Mutational analysis of a minibinder against a MarR family regulator

The target was a MarR family transcriptional regulator from Alphaproteobacteria.

Target sequence: MMNTVTSLMAESPEHLSPIGAGVLVAAHFGVSSDSRSFASKLGVAHALVLRECVTLAEEHQLISLENREERSQRLFYSLTAQGHDLLAKVH

Starting binder sequence: SFEEELAKELSEFLKTNPKARELAEKIVKKGGKINKKVLSIIEKFLKSDGEETFEKLESTYGKDALISALIILFILFASFAEEEKKKKQ

Backbone model:
């Protein structure tokens, strides 16, 4: 039972943060697919979420950045095939 | 369902990990920017044995709030998993 979270952290790159893992899970559940919605729902600073999203996309290729609003900096994203695969392994 | 399985895992994690329970209690007390419904769900996880709580929590607070609470607890659990990796050095 505890294997889901442990497996996700074990299968993930060394630099995957707890917030980054949360972004992946939230995208998987369909709870949030943009940085502002995630920050709002989880009570996390938007700037931290943006930083984690960029890391997930650029360093790990686990999400794909689709669009970014210029004024709000709200970042829209979706799981890549690699992100889906990672989450499938921990089910 | 995956949501139900995750809820069971996170409930068991809180039941068996006193440090994690303490941090979750601090999150509930501080509240911060977190939605009150979400905090109430986390508090229910801290006080229940995990039985029959998923269905009642979803009915009482709505699925969106329940999933948000699960993700907060997941982040907490992932933080402990990360600390375990460091201690194995």

All structures and effects reported here were computed by structure prediction, and none was measured.

The first variant changed binder Glu9 to Asp and Ile67 to Lys. Glu9 had hydrogen-bonded to target Thr4, and Ile67 had rested on target Phe29 and Val31. Under these mutations, predicted affinity rose, and the variant became the template. Asp9 kept its bond, added one to the Thr4 backbone and touched Asn3, while Lys67 retained the packing and bonded to the Phe29 backbone. Lysine may suit this site because it pairs a nonpolar stem with a polar tip.

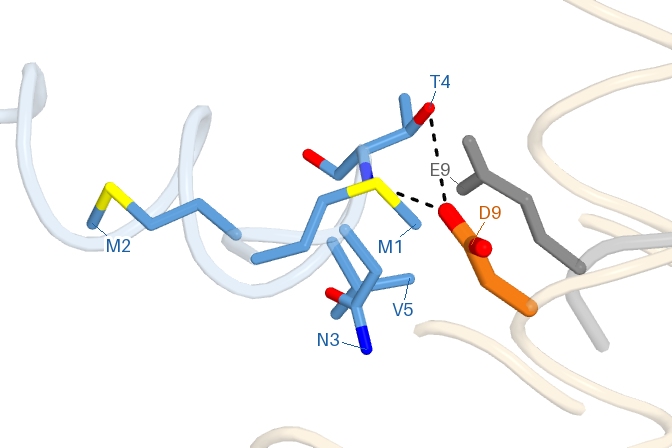
Glu9 to Asp near target Asn3 and Thr4, with the old side chain gray, the new one orange and target residues blue. These views use one predicted model apiece and draw its polar contacts as dashes; only those that persist from model to model count as bonds in the text.

The next variant combined Ser1 to Asn, Phe2 to Trp, Glu5 to Asp and Phe74 to Tyr. Ser1 and Glu5 had only grazed the target, whereas Phe2 had contacted target Thr4, His28, Phe29 and His91, and Phe74 target Val5, Leu8, Ala21, Gly22 and Val25. The prediction pointed to a large loss of affinity. No reliable complex emerged, possibly because the enlarged rings did not fit.

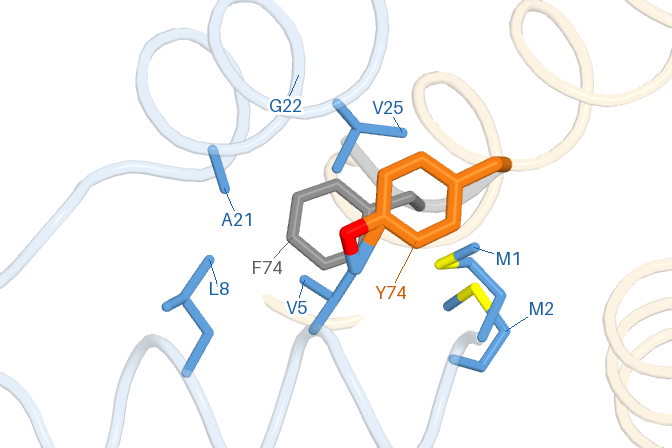
Phe74 to Tyr among target Val5, Leu8, Ala21, Gly22 and Val25.

Asp9 to Glu was paired with Ile72 to Phe, replacing the partners of target Thr4 and Leu42, respectively. Computed against the template, the outcome was negative for binding. Both new residues kept those contacts, and binder Ile75 reached Leu42. However, binder Phe2 lost a backbone hydrogen bond to target His91 and binder Phe77 left target Val5, suggesting a small shift in docking.

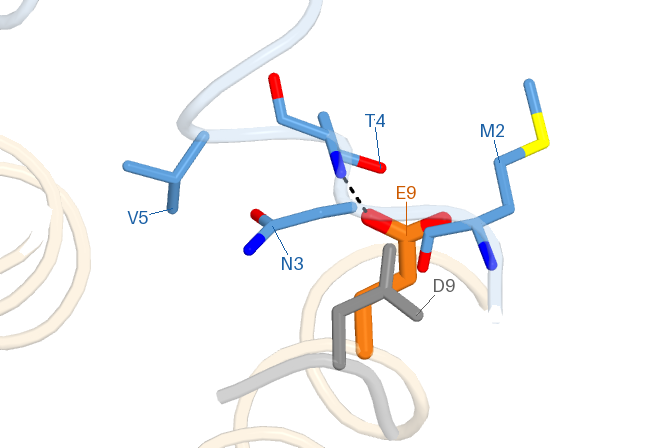
Asp9 to Glu beside target Asn3 and Thr4.

Ile75, which lay against target Pro18 and Gly22 in the binder's fifth helix, was changed to Leu. This left the predicted hold on the target looser, and the binder could not be placed with confidence. Because the two residues are isomers, the site probably depended on shape as well as hydrophobicity.

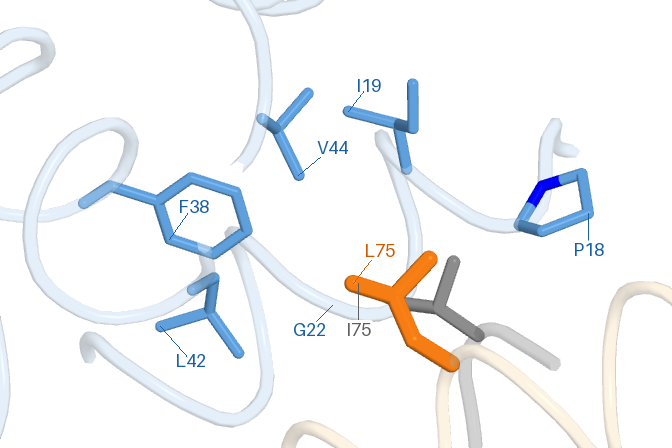
Ile75 to Leu near target Pro18, Gly22 and Leu42.

Another variant carried Ser1 to Asn, Leu10 to Met, Phe74 to Trp and Ser79 to Trp. Ser1 and Leu10 had been marginal to the interface, Phe74 had covered the target patch around Gly22, and Ser79 had touched target Pro18. With these mutations, predicted affinity fell sharply, and docking was uncertain. The tryptophans may have crowded the surface, although neither was tested alone.

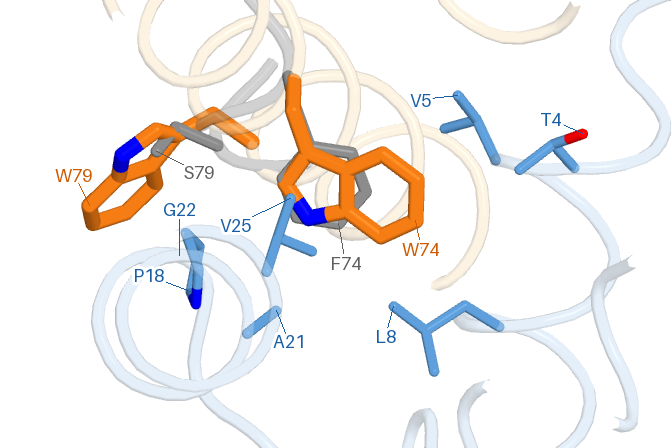
Phe74 to Trp and Ser79 to Trp near target Val5, Pro18, Gly22 and Val25.

Lys67 to Ile and Ala78 to Met altered residues facing target Phe29 and Val31, and target Met9 and Pro18, respectively. The model indicated a probable loss of affinity. Met78 additionally reached Ala21, but Ile67 could not bond to the Phe29 backbone. Binder Leu6 and Ile71 also left Phe29, and Phe74 left target Gly22, perhaps because the longer methionine pushed the surfaces apart.

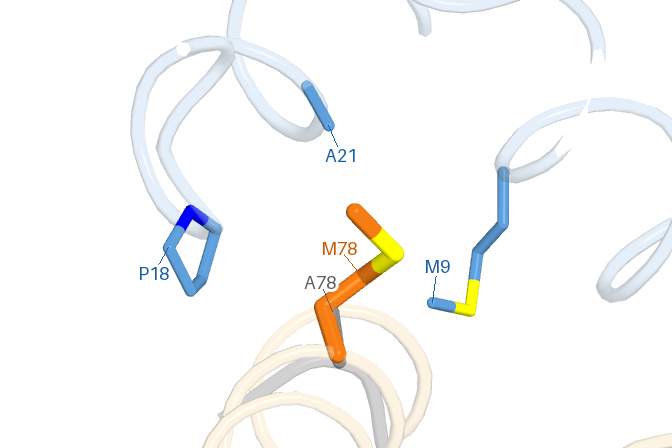
Ala78 to Met beside target Met9, Pro18 and Ala21.

Ile72 to Met and Ser79 to Leu replaced residues touching target Leu42 and Pro18. Relative to the template, the computed result was strongly unfavorable for binding. No dependable pose was obtained. As with tryptophan, leucine at position 79 may have been too bulky beside Pro18.

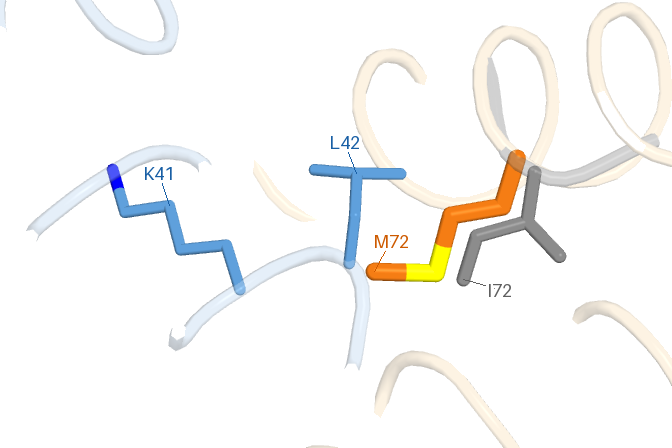
Ile72 to Met near target Lys41 and Leu42, overlaid on the template's pose.

Phe2 to Asp was combined with Ile72 to Glu. Phe2, in the binder's first helix, had nestled among target Thr4, His28, Phe29 and His91, and Ile72 had met target Leu42. The pair left the modelled grip much weaker, with no well-defined complex. Placing carboxylates against largely nonpolar surfaces probably sacrificed packing and carried a desolvation cost.

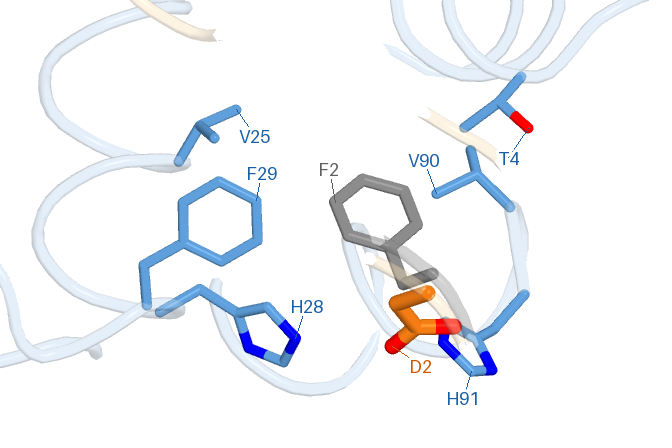
Phe2 to Asp near target His28, Phe29 and His91, overlaid on the template's pose.

Ser68, in only faint contact with target Val31, Lys41 and Leu42, was changed to Ile. Under this mutation, predicted affinity rose substantially, and the variant became the template. Ile68 packed against Val31 and Lys41, apparently filling a hydrophobic space that serine had left open. This seemed to outweigh the loss of contact between binder Ile71 and Val31 and of the bond from binder Phe2 to target His91.

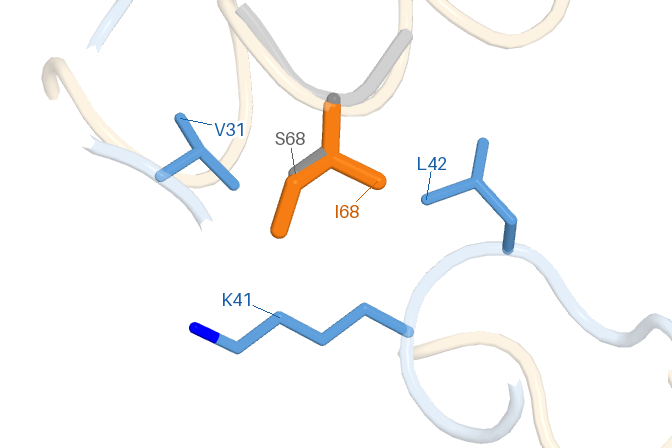
Ser68 to Ile beside target Val31, Lys41 and Leu42.

Leu6, which sat against target Thr4 and Phe29, was changed to Tyr. The prediction suggested a severe loss of affinity. Tyr6 kept Thr4 but lost Phe29, and binder Ile71 exchanged target Gly22 for Val31. The rigid ring was probably a poor fit for the space leucine had occupied.

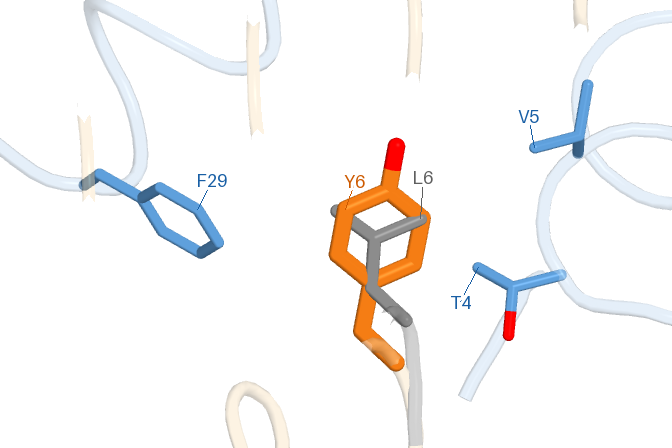
Leu6 to Tyr near target Thr4, Val5 and Phe29.

Glu3 to Ala was tested with Ile27 to Phe. Glu3 had touched target Phe29, while Ile27, in the second helix, had no consistent target contact. The computed comparison was positive for binding, and both mutations entered the template. Ala3 still met Phe29, and Phe27 just brushed target Leu42. Binder Phe2 reached target Val25 and regained its His91 bond, although other contacts lapsed, including the Lys67 hydrogen bond. Removing a charge beside Phe29 may have helped, but the contacts gave no clear explanation.

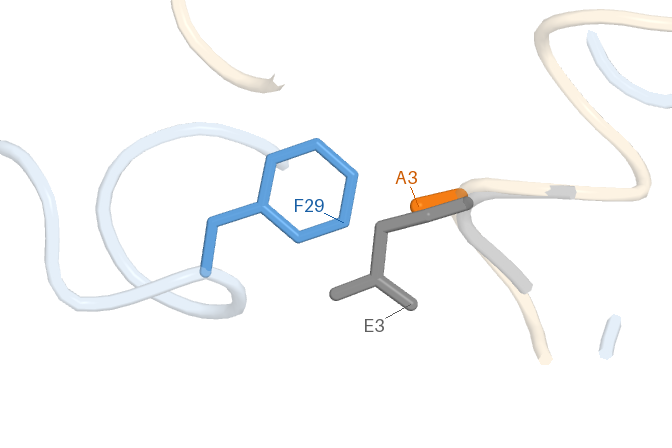
Glu3 to Ala beside target Phe29.

The following variant combined Gly32 to Pro, Ile72 to Arg, Phe74 to Leu and Ser79 to Ala. Gly32 lay in a loop without steady target contact, Ile72 had touched target Leu42, Phe74 target Val5, Ala21 and Gly22, and Ser79 only skimmed target Pro18. The set left the predicted hold tighter and was carried forward. Arg72 kept the packing and bonded to the Leu42 backbone, Leu74 met Val5 and Val25, and Ala79 settled on Pro18. Binder Ile75 gained Pro18 and Leu42, so the helix may have seated more closely, though no single mutation could be credited.

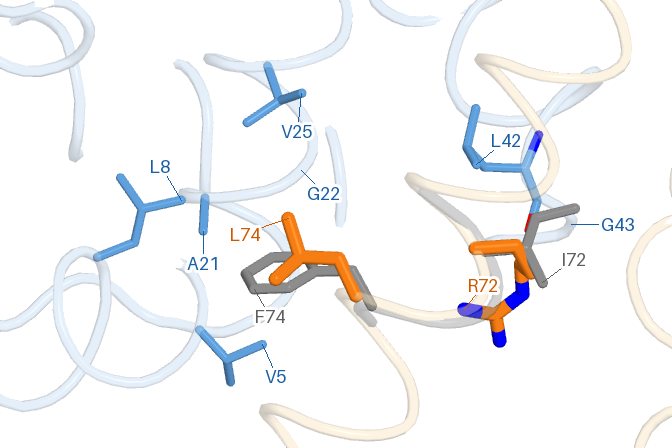
Phe74 to Leu and Ile72 to Arg near target Val5, Val25 and Leu42.

Leu10 to Ala and Glu12 to Met replaced a residue that grazed target Val5 and one with no lasting target contact. With these mutations, predicted affinity held steady, and the template was retained. Neither new residue engaged the target, consistent with peripheral positions, although binder Ala78 lost target Met9.

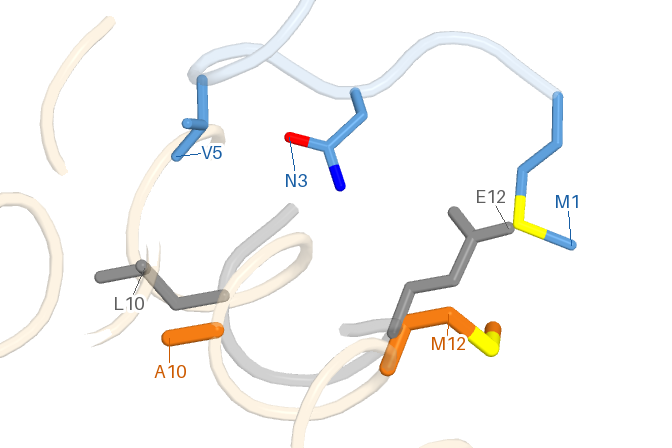
Leu10 to Ala and Glu12 to Met, with target Met1, Asn3 and Val5.

Asp9 to Lys and Arg72 to Tyr replaced the residues hydrogen-bonded to target Thr4 and Leu42. The model implied a likely drop in affinity. Lys9 bonded to the backbone of target Val90 instead, and Tyr72 kept only its packing on Leu42. New contacts elsewhere apparently did not compensate for the original bonds.

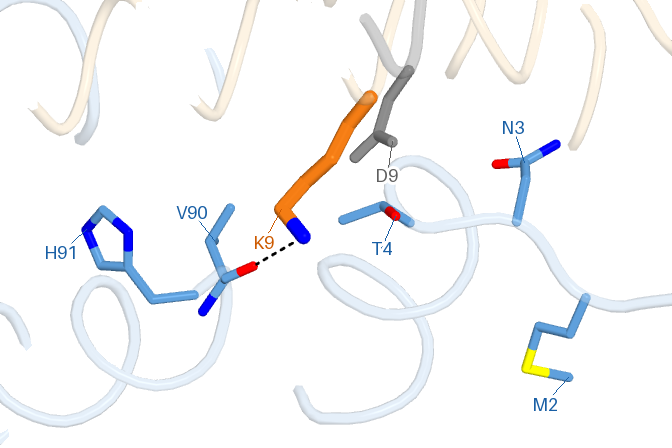
Asp9 to Lys near target Thr4, Val90 and His91.

Leu6 to Phe, Asp9 to Glu, Arg72 to Lys and Ala79 to Ser were introduced together. The original residues had contacted target Thr4 and Phe29, Asn3 and Thr4, Leu42, and Pro18, respectively. Against the template, the computed outcome was markedly negative for binding. Glu9, Lys72 and Ser79 preserved their contacts, whereas Phe6 traded Phe29 for Val5. The resemblance to Tyr6 made the ring the likeliest cause.

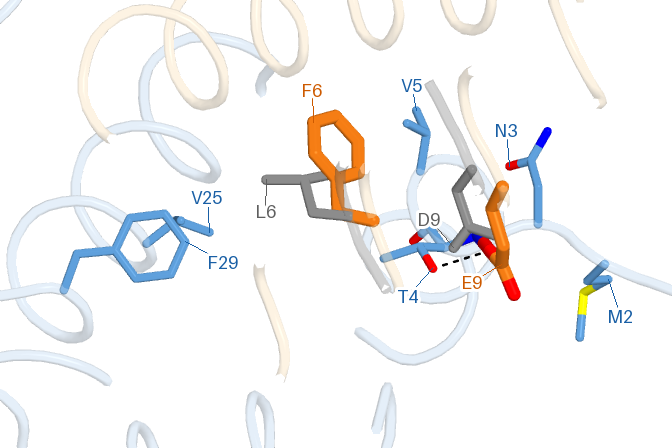
Asp9 to Glu and Leu6 to Phe near target Asn3, Thr4, Val5 and Phe29.

Leu10 to Gly was paired with Lys67 to Arg. Leu10 had lightly touched target Val5, and Lys67 had lain across target Phe29 and Val31. The pair left the predicted hold about as it was and was not adopted. Arg67 kept only Phe29, Gly10 made no steady contact, and binder Leu74 and Ala78 lost target Val25 and Met9. These contacts appeared individually dispensable.

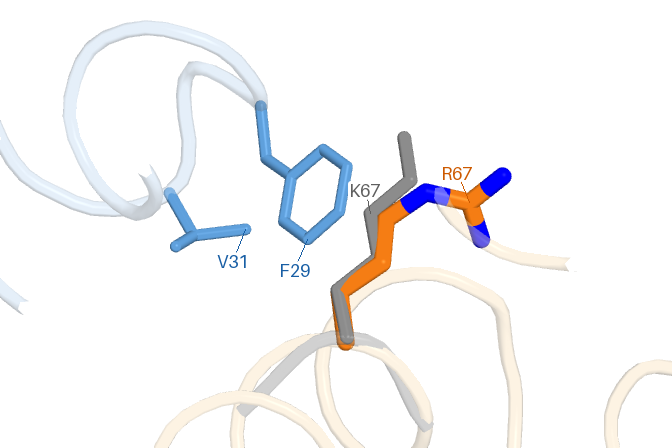
Lys67 to Arg beside target Phe29 and Val31.

Ala3, which contacted target Phe29, was changed to Leu. Under this mutation, predicted affinity was essentially unchanged, and the template stood. Leu3 also met Phe29, and binder Lys67 regained its bond to that residue's backbone, suggesting that neither the added bulk nor this bond mattered much.

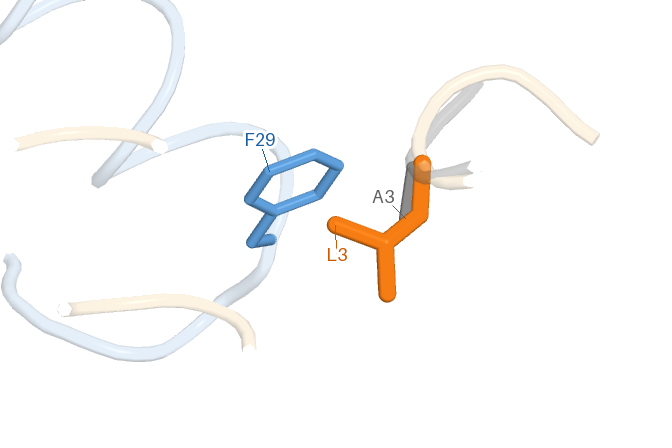
Ala3 to Leu beside target Phe29.

The best design was the template established by the variant containing Arg72 and Leu74. It had a confidently modelled interface and was predicted to bind far better than the start.

Final binder sequence: SFAEELAKDLSEFLKTNPKARELAEKFVKKGPKINKKVLSIIEKFLKSDGEETFEKLESTYGKDALKIALIRLLILFAAFAEEEKKKKQ

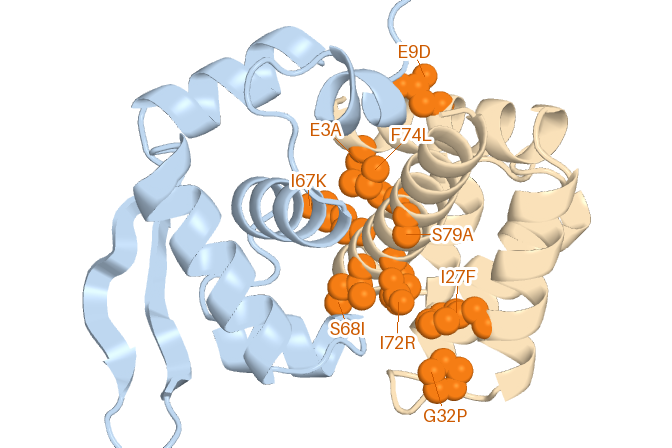
The final complex, with the target pale blue, the binder pale orange and side chains differing from the start as orange spheres.

Overall, the predictions favored closely fitted nonpolar side chains on the binder's first and fifth helices. The clearest single gain came from Ile68 against target Val31 and Lys41. Phe2 and Leu6 packed around target Phe29, while Ile71, Leu74 and Ile75 covered the surface formed by target Val5, Pro18, Gly22, Val25 and Leu42. Small residues were preferred at binder positions 78 and 79, facing Pro18. The best design also held Asp9 and Arg72, bonded to target Thr4 and Leu42, and a long basic residue at position 67, while positions 3, 10 and 12 tolerated change. The predictions argued against aromatic rings at position 6 and leucine at 75. Less certainly, because the mutations came in combination, they disfavored rings larger than phenylalanine at 74, bulk at 78 or 79, and acidic residues at 2 or 72.